# Substitutions in a minibinder against a transposase IS200-like domain-containing protein

The target was a transposase IS200-like domain-containing protein from the Terrabacteria group.

Target sequence: MKDNNRFTYGRTSVYNLNYHLIWRTKYRKKVLQGQIESDLKKILYEVADEYGFTISHMEIGLDDHIHLLVSAPPKLSVTNIVRWLKGVSARKLFQLYPELKTSYWLSEGNRHLWAPSYFVESIGTTNEQAVAKYIDDQRKKETNHNET

Starting binder sequence: ETVIEAFLKDQEELFEHLAKFYKVEELYPSDFVFTDESIITVFKFKDGDGNDSTFEFVFDKKDY

Modelled complex:
């Protein structure tokens, strides 16, 4: 038997890929503010931990867009990463905020929090700092959110 | 509203936002890819700083 096929240290040499991801609320509803924004950010970080990728930068733009810089092992497809982020966050936010779900239902007859589309860019090392700066420039500097 | 119409409406605002980020006046698609699950628009361009950029706008039919 070739014992070299049973390597624990091989997993420590796995490189990650970096993605710039953007998606928006369906109908451009300006709902991603206040406690909803705070809970959304917590949920997205939890999804990353659960599914084995890292969110290195995150910001909400214009209360209706999510901007992420994600680092993930090559075995995780970007399609699944986005589906996990969008799917889990929509379900949990509607559970926490039933009035948000009702608002979508009453105005549009639809219960989808997120628009179907997303932007993805595979970024290299030379672009990583520019994308991170862009994302950080979108950050809101509300002091009370730094403690919770 | 058709899938294509929903796809095109979904793109419109992200184009404006991305054009600002890439410092370009307009974004033109280089390719479209149709799969069973998705409609994908591929963009290849030089940004306002002269750098080559490629990205994808993915419409996930499962979310439609």
């Amino acid at each position: 038997m070739k014992d070299n096929n049973r390597f624990t240290y091989g997993r420590t040499s796995v490189y990650n890929l970096n993605y710039h991801l953007i998606w928006r609320t369906k109908y451009r509803k300006k709902v991603l503010q206040g406690q909803i924004e705070s809970d959304l950010k917590k949920i997205l970080y939890e999804v990353a931990d659960e599914y084995g990728f890292t969110i290195s930068h995150m910001e909400i733009g214009l209360d209706d867009h999510i901007h992420l810089l994600v680092s993930a092992p090559p075995k995780l497809s970007v399609t699944n990463i986005v589906r996990w982020l969008k799917g889990v966050s929509a379900r949990k936010l509607f559970q926490l905020y039933p009035e948000l779900k009702t608002s979508y239902w009453l105005s549009e007859g639809n219960r989808h929090l997120w628009a179907p589309s997303y932007f993805v860019e595979s970024i290299g090392t030379t672009n990583e700092q520019a994308v991170a700066k862009y994302i950080d420039d979108q950050r809101k500097k509300e002091t009370n959110h730094n403690e919770t | 509203e058709t899938v294509i119409e929903a796809f095109l409406k979904d793109q419109e605002e992200l184009f404006e936002h991305l054009a600002k980020f890439y410092k370009v006046e307009e974004l033109y698609p280089s390719d479209f890819v149709f799969t069973d699950e998705s409609i994908i628009t591929v963009f290849k361009f030089k940004d306002g700083d002269g750098n080559d950029s490629t990205f994808e706008f993915v419409f996930d039919k499962k979310d439609y």

However plausible, the structures and binding effects described here were computed, not measured.

## Round 1: L14M

With L14M in the binder's first helix, binding was expected to increase over the starting design, the initial reference. L14 had only grazed target I22 and H65, whereas M14 packed against target I22 and F119. The longer, flexible methionine probably reached this hydrophobic patch more easily. L14M was carried forward.

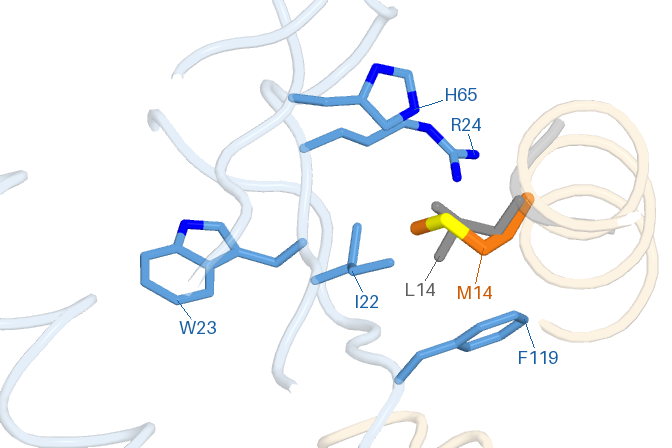
L14M near target I22, W23, R24, H65 and F119, with the old side chain gray, the new one orange and target residues blue. These views use one predicted model apiece and draw its polar contacts as dashes; the description keeps to bonds found in a majority of the models.

## Round 2: D60V

There was reason to expect that D60V made binding far weaker. D60, on the binder's second strand, had formed a salt bridge with target R83 and a backbone hydrogen bond with target P116. The variant could not be placed reliably, but a branched hydrocarbon may suit this polar site poorly. The reference stood.

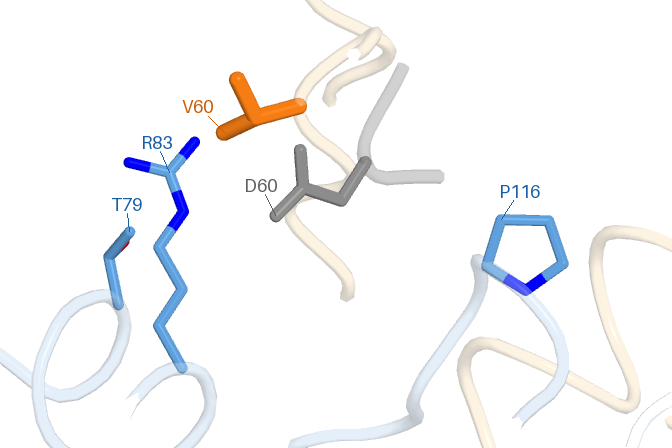
D60V laid onto the reference pose, with target T79, R83 and P116.

## Round 3: D60K

In the D60K variant, predicted recognition of the target was far poorer. Again no dependable binding arrangement emerged. Lysine would put a positive charge beside target R83, plausibly turning attraction into repulsion. The binder kept D60.

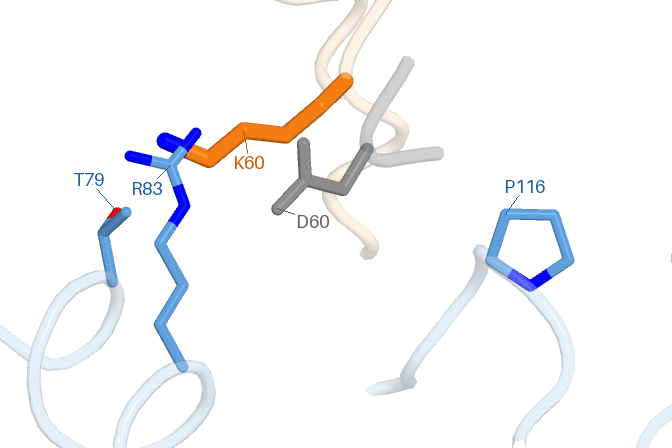
D60K superimposed on the reference pose, beside target T79, R83 and P116.

## Round 4: D10Y and F21T

Compared with the reference, the binder carrying D10Y and F21T showed a predicted loss of affinity. In its helix, D10 had made a salt bridge to target R24 and a hydrogen bond to S117, while F21 had rested against target V131 and Y134. The variant's pose was uncertain. Losing either the charge or the aromatic packing could have been responsible, and both substitutions were dropped.

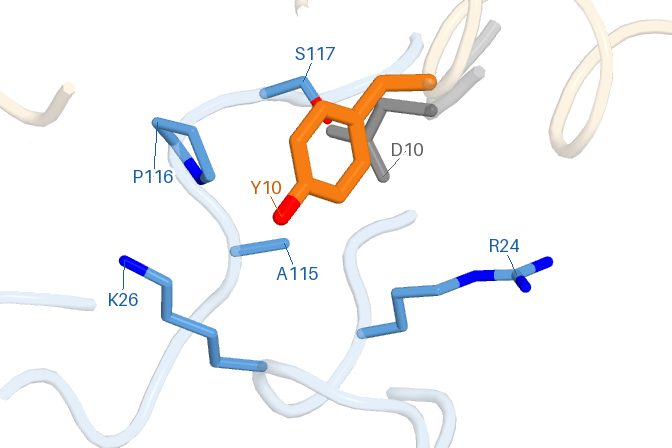
D10Y with target R24, K26, A115, P116 and S117.

## Round 5: F32P and D63G

The modelled interaction of the F32P and D63G variant gained greatly in strength over the reference. Both positions lay in binder loops, and position 32 had no consistent target contact before or after. D63 had formed a salt bridge with target K86 and packed against P116, while G63 merely brushed target H112 and P116.

Elsewhere, binder M14 gained packing with target Y118, and binder F21 with target H67 and Q138. Altered loop geometry may have seated the helix better, though this round could not apportion the credit. Both substitutions entered the reference.

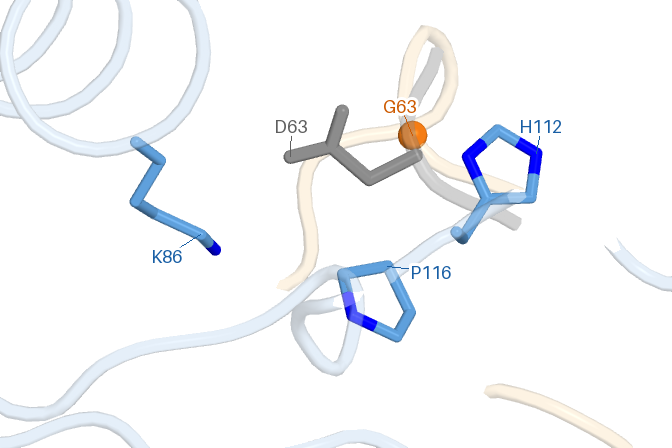
D63G with target K86, H112 and P116.

## Round 6: F15A

For F15A, the computed binding call was a large improvement on the reference. F15, in the binder's helix, had leaned on target F119, which alanine scarcely reached. Binder F21 gained packing with target H20 and L62, and binder S53 a hydrogen bond to target E121. Removing the bulky ring may have let neighbouring parts settle closer. F15A was carried forward.

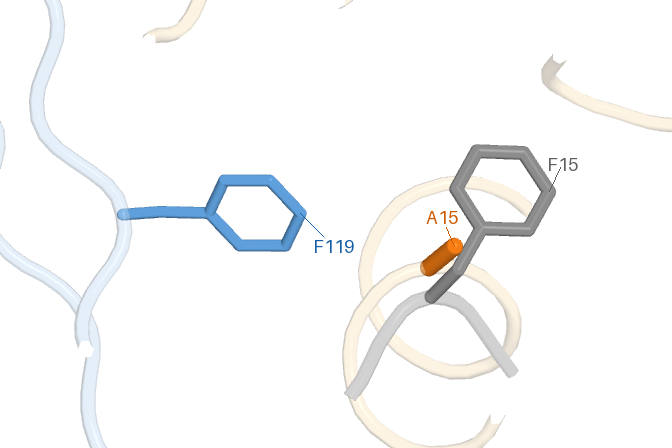
F15A beside target F119.

## Round 7: Y22V and F55S

Once Y22V and F55S were introduced, binding was expected to fall far below the reference. In the binder's helix, Y22 had hydrogen-bonded to target H20 and packed against Y134, but valine held neither contact. On the second strand, F55 had covered target H20, I22, F119, V120 and E121, while serine kept only F119. The smaller side chains probably left the interface underfilled, and neither was kept.

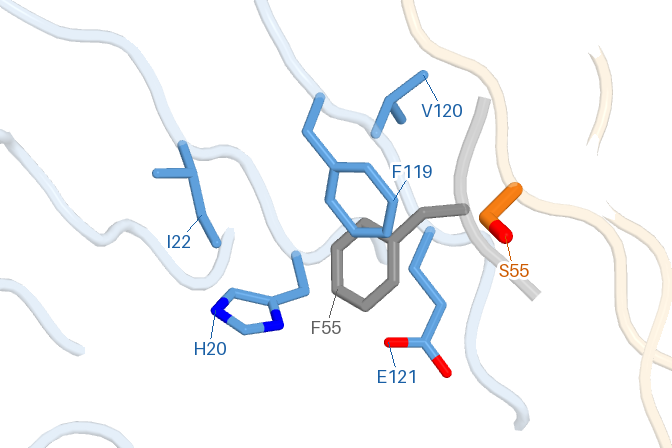
F55S with target H20, I22, F119, V120 and E121.

## Round 8: D60N and G63D

There was reason to expect that D60N with G63D made binding neither appreciably stronger nor weaker. Binder N60 preserved the backbone hydrogen bond to target P116, and binder D63 packed against that proline. Target R83 lost its salt bridges to binder positions 60 and 37. A small polar residue at 60 therefore seemed adequate without the charge, although compensation by D63 was possible. The reference was unchanged.

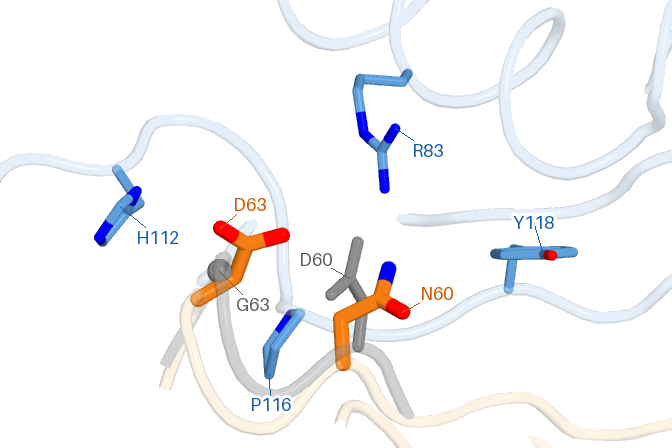
D60N and G63D with target R83, H112, P116 and Y118.

## Round 9: F59L

In the F59L variant, recognition of the target was predicted to be poorer. Both side chains packed against target P116 from the binder's second strand, and the scattered contact changes elsewhere offered no clear explanation. An aromatic face may complement the proline ring better than leucine does. F59 was retained.

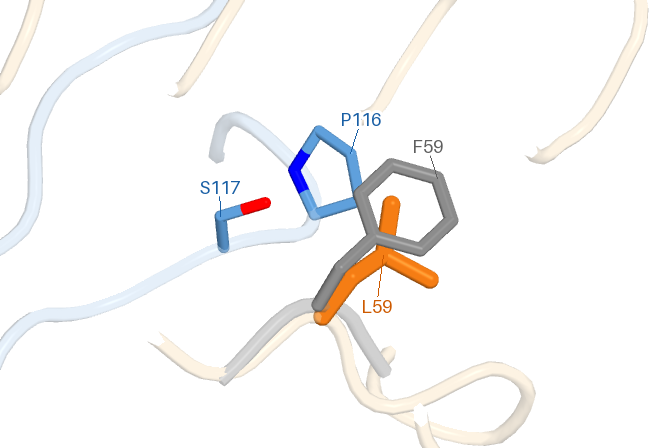
F59L with target P116 and S117.

## Round 10: F57I and D60A

Against the reference, the binder carrying F57I and D60A showed a large loss of computed affinity. On the second strand, F57 had packed against target S117 and F119, whereas isoleucine only skimmed S117 and Y118. Binder A60 kept the backbone bond to target P116 but could not pair with R83. Reduced packing, lost polarity or both may have mattered, and the pair was discarded.

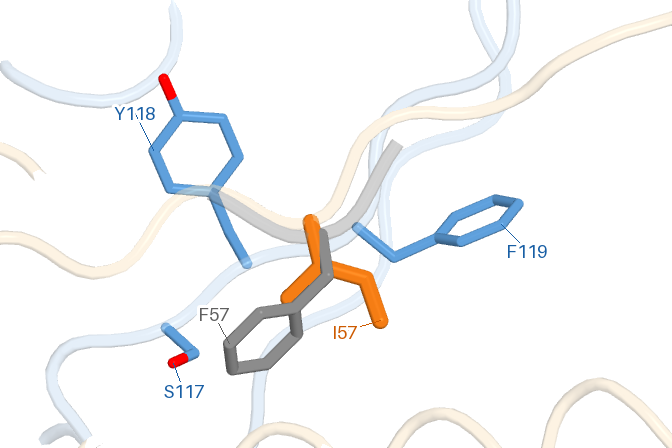
F57I with target S117, Y118 and F119.

## Round 11: L18K and K23Q

The modelled interaction of the L18K and K23Q variant lost much of the reference's strength. In the binder's helix, L18 had contacted target F119, and K18 lay against both I22 and F119. In the following loop, Q23 gave up a marginal contact with target Y134. Binder M14 also lost packing with target I22 and Y118. Placing a charge in a hydrophobic patch was the likelier cause, but it was not tested alone. Neither substitution was kept.

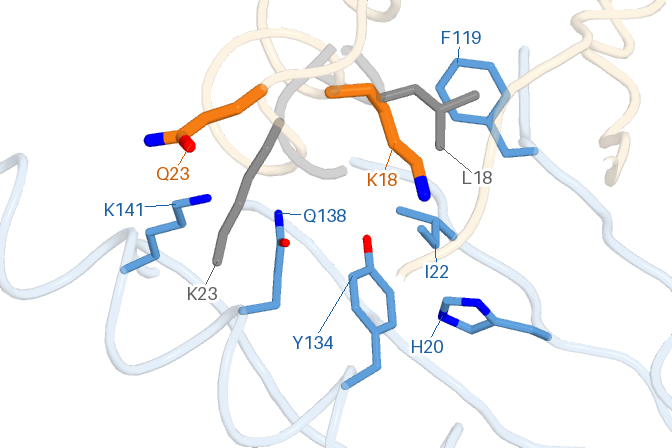
L18K and K23Q with target H20, I22, F119, Y134, Q138 and K141.

## Round 12: F59P

For F59P, the computed call was binding much weaker than the reference. The binder's packing against target P116 gave way to glancing contacts with P116, S117 and Y118, and binder E37 lost its salt bridge to target R83. Proline lacks an amide hydrogen and restricts the backbone, so it may have distorted the strand as well as removing the aromatic ring. The reference stood.

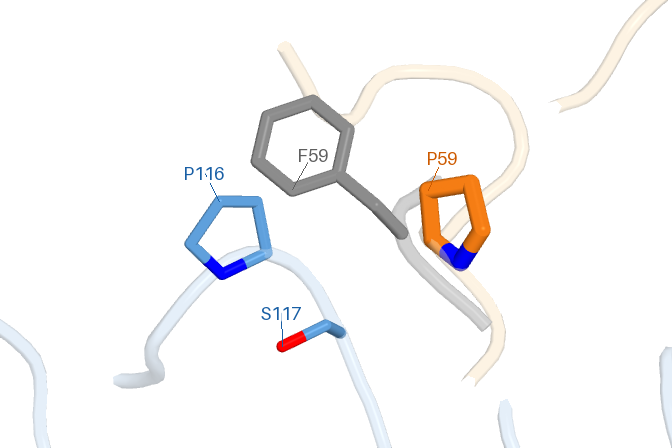
F59P with target P116 and S117.

## Round 13: D52N and F57V

With D52N and F57V in the binder's second strand, binding was expected to drop sharply relative to the reference. N52 lost only a faint contact with target E121. V57, like isoleucine earlier, gave up the packing against target S117 and F119, and binder F43 again lost contact with target F119. This recurrence pointed to the missing ring at 57, although neither round isolated it. Both substitutions were dropped.

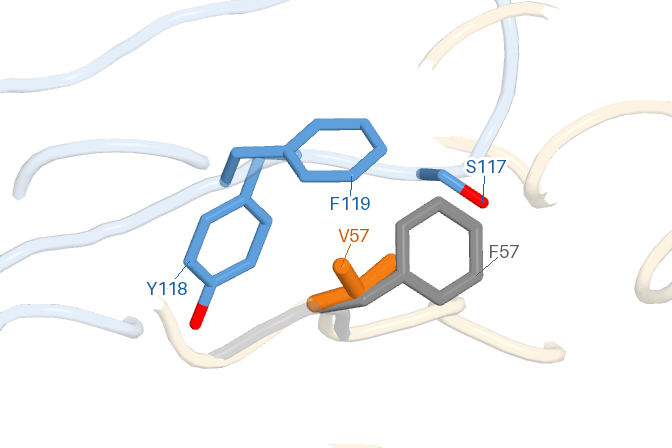
F57V with target S117, Y118 and F119.

## Round 14: G63D

There was reason to expect that G63D left binding about as strong as in the reference. Restoring aspartate to this binder loop recovered the salt bridge with target K86 and the packing against P116, perhaps too peripheral to add much. Glycine thus seemed dispensable, suggesting that F32P drove the gain in round 5 despite making no lasting target contact. The reference kept G63.

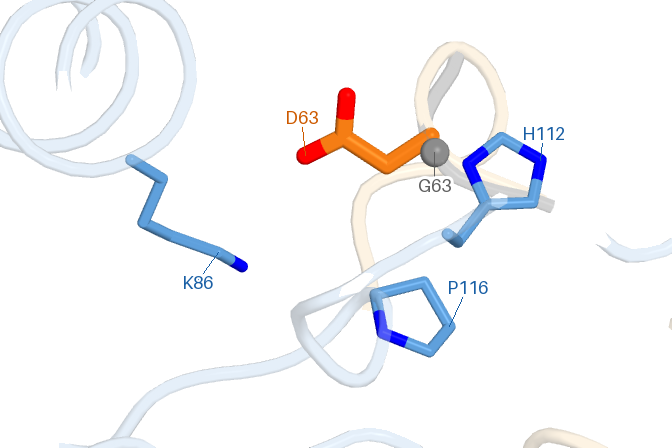
G63D with target K86, H112 and P116.

## Round 15: Y22I and G63Y

In the Y22I and G63Y variant, modelled recognition of the target was poorer. Binder I22 lost tyrosine's contacts with target H20 and Y134. Binder Y63 hydrogen-bonded to the backbone of target R83 and packed against K86 and P116. The loss in the helix may have outweighed these additions, though a cost from the bulkier loop could not be excluded. Neither was carried forward.

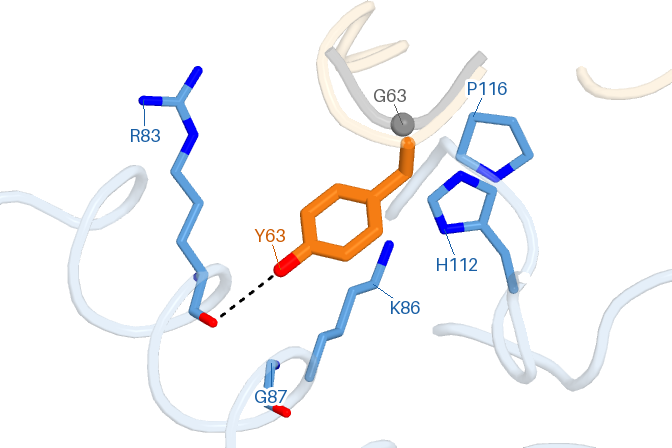
G63Y with target R83, K86, G87, H112 and P116.

## Round 16: F55Y and V58I

Compared with the reference, the binder carrying F55Y and V58I showed essentially no change in predicted affinity. On the second strand, Y55 kept most of the ring's packing, lost target I22 and added hydrogen bonds to target H20 and E121. Binder I58 preserved valine's backbone bond and packing with target Y118, as seemed reasonable for another β-branched residue. The reference stayed the same.

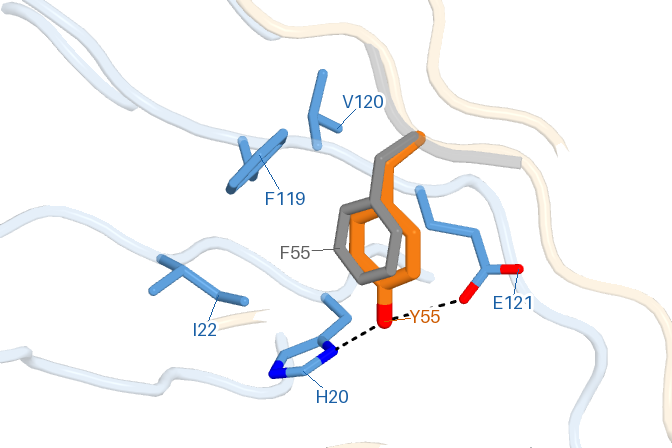
F55Y with target H20, I22, F119, V120 and E121.

## Round 17: D10P

The computed interaction of the D10P variant lost considerable strength against the reference. Binder P10 made neither the salt bridge to target R24 nor the hydrogen bond to S117. The binder shifted, and its M14, H17 and F21 lost packing with target Y118, H65 and H20, respectively. Proline probably both removed a polar anchor and disturbed the helix. D10 was retained.

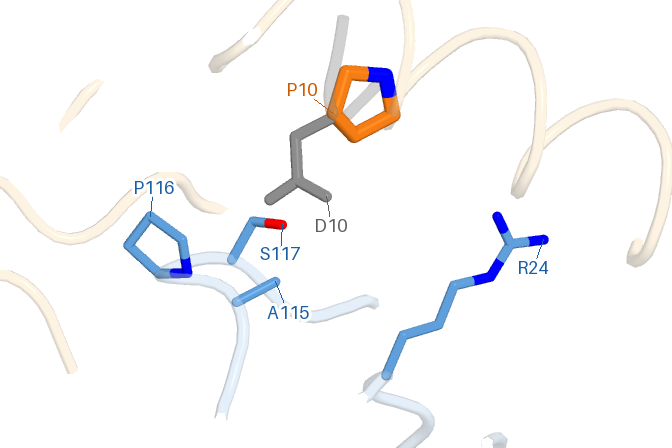
D10P with target R24, A115, P116 and S117.

## Round 18: F55Y

For F55Y alone, the predicted binding was called about level with the reference. Binder Y55 again hydrogen-bonded to target H20 and E121, while binder Y22 and S53 lost their respective bonds to those same residues. The hydroxyl apparently exchanged existing hydrogen bonds for new ones with little net benefit. The reference kept F55.

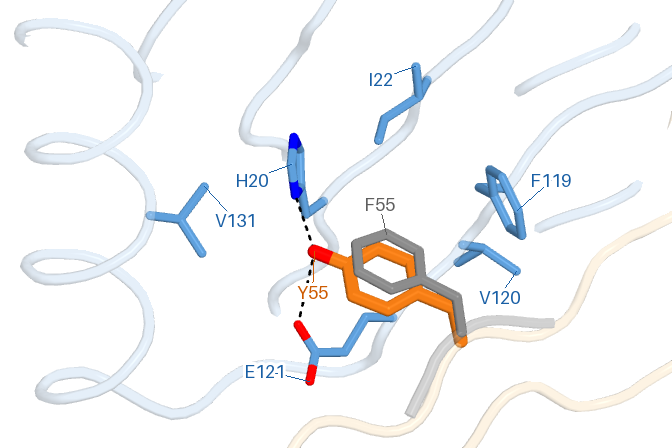
F55Y with target H20, I22, F119, V120, E121 and V131.

## Round 19: F57E

Once F57E was introduced, binding was expected to decrease steeply relative to the reference. Binder E57 still touched target F119 and replaced packing against S117 with a hydrogen bond, while binder M14 lost contact with target Y118. The new bond probably could not repay the loss of the ring and the cost of a charge beside a hydrophobic surface. The substitution was discarded.

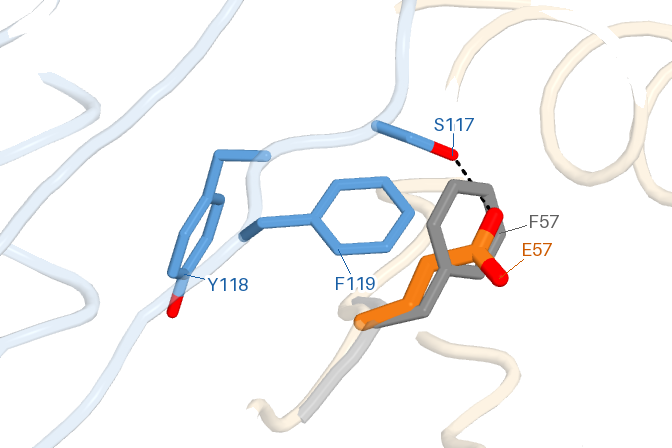
F57E with target S117, Y118 and F119.

## The design with L14M, F15A, F32P and D63G

The best design overall was the reference set in round 6, which was predicted to bind far better than the start and had a confidently modelled interface.

Final binder sequence: ETVIEAFLKDQEEMAEHLAKFYKVEELYPSDPVFTDESIITVFKFKDGDGNDSTFEFVFDKKGY

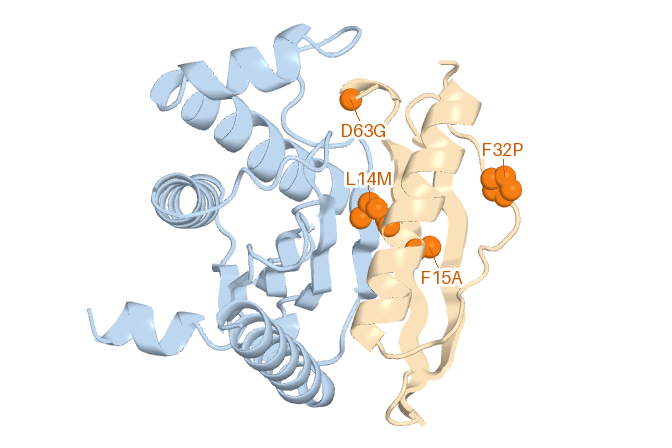
The whole final complex, with the target pale blue, the binder pale orange and the side chains that differ from the start as orange spheres.

## What the predictions favored

The predictions favored a binder strand paired with the target's backbone, with binder positions 56, 58 and 60 hydrogen-bonded to target V120, Y118 and P116. Along it they preferred aromatic side chains: phenylalanine or tyrosine at 55, and phenylalanine at 57 and 59. Position 60, facing target R83, suited aspartate, with asparagine tolerated alongside G63D.

In the binder's helix, the favored pattern was aspartate at 10 for target R24 and S117, methionine at 14 and leucine at 18 near target F119, and a small residue at 15. Aromatics at 21 and 22 met target H20 and Y134, although the evidence for positions 18, 21 and 22 came only from paired substitutions. In the loops, proline at 32 appeared helpful, and 63 accepted glycine or aspartate.

The predictions disfavored proline at binder positions 10 and 59, valine or lysine at 60, and variants that put charges against the hydrophobic patch around target F119 or removed the rings at 21, 22, 55, 57 or 59. An added hydrogen bond or salt bridge was not in itself enough to improve predicted binding.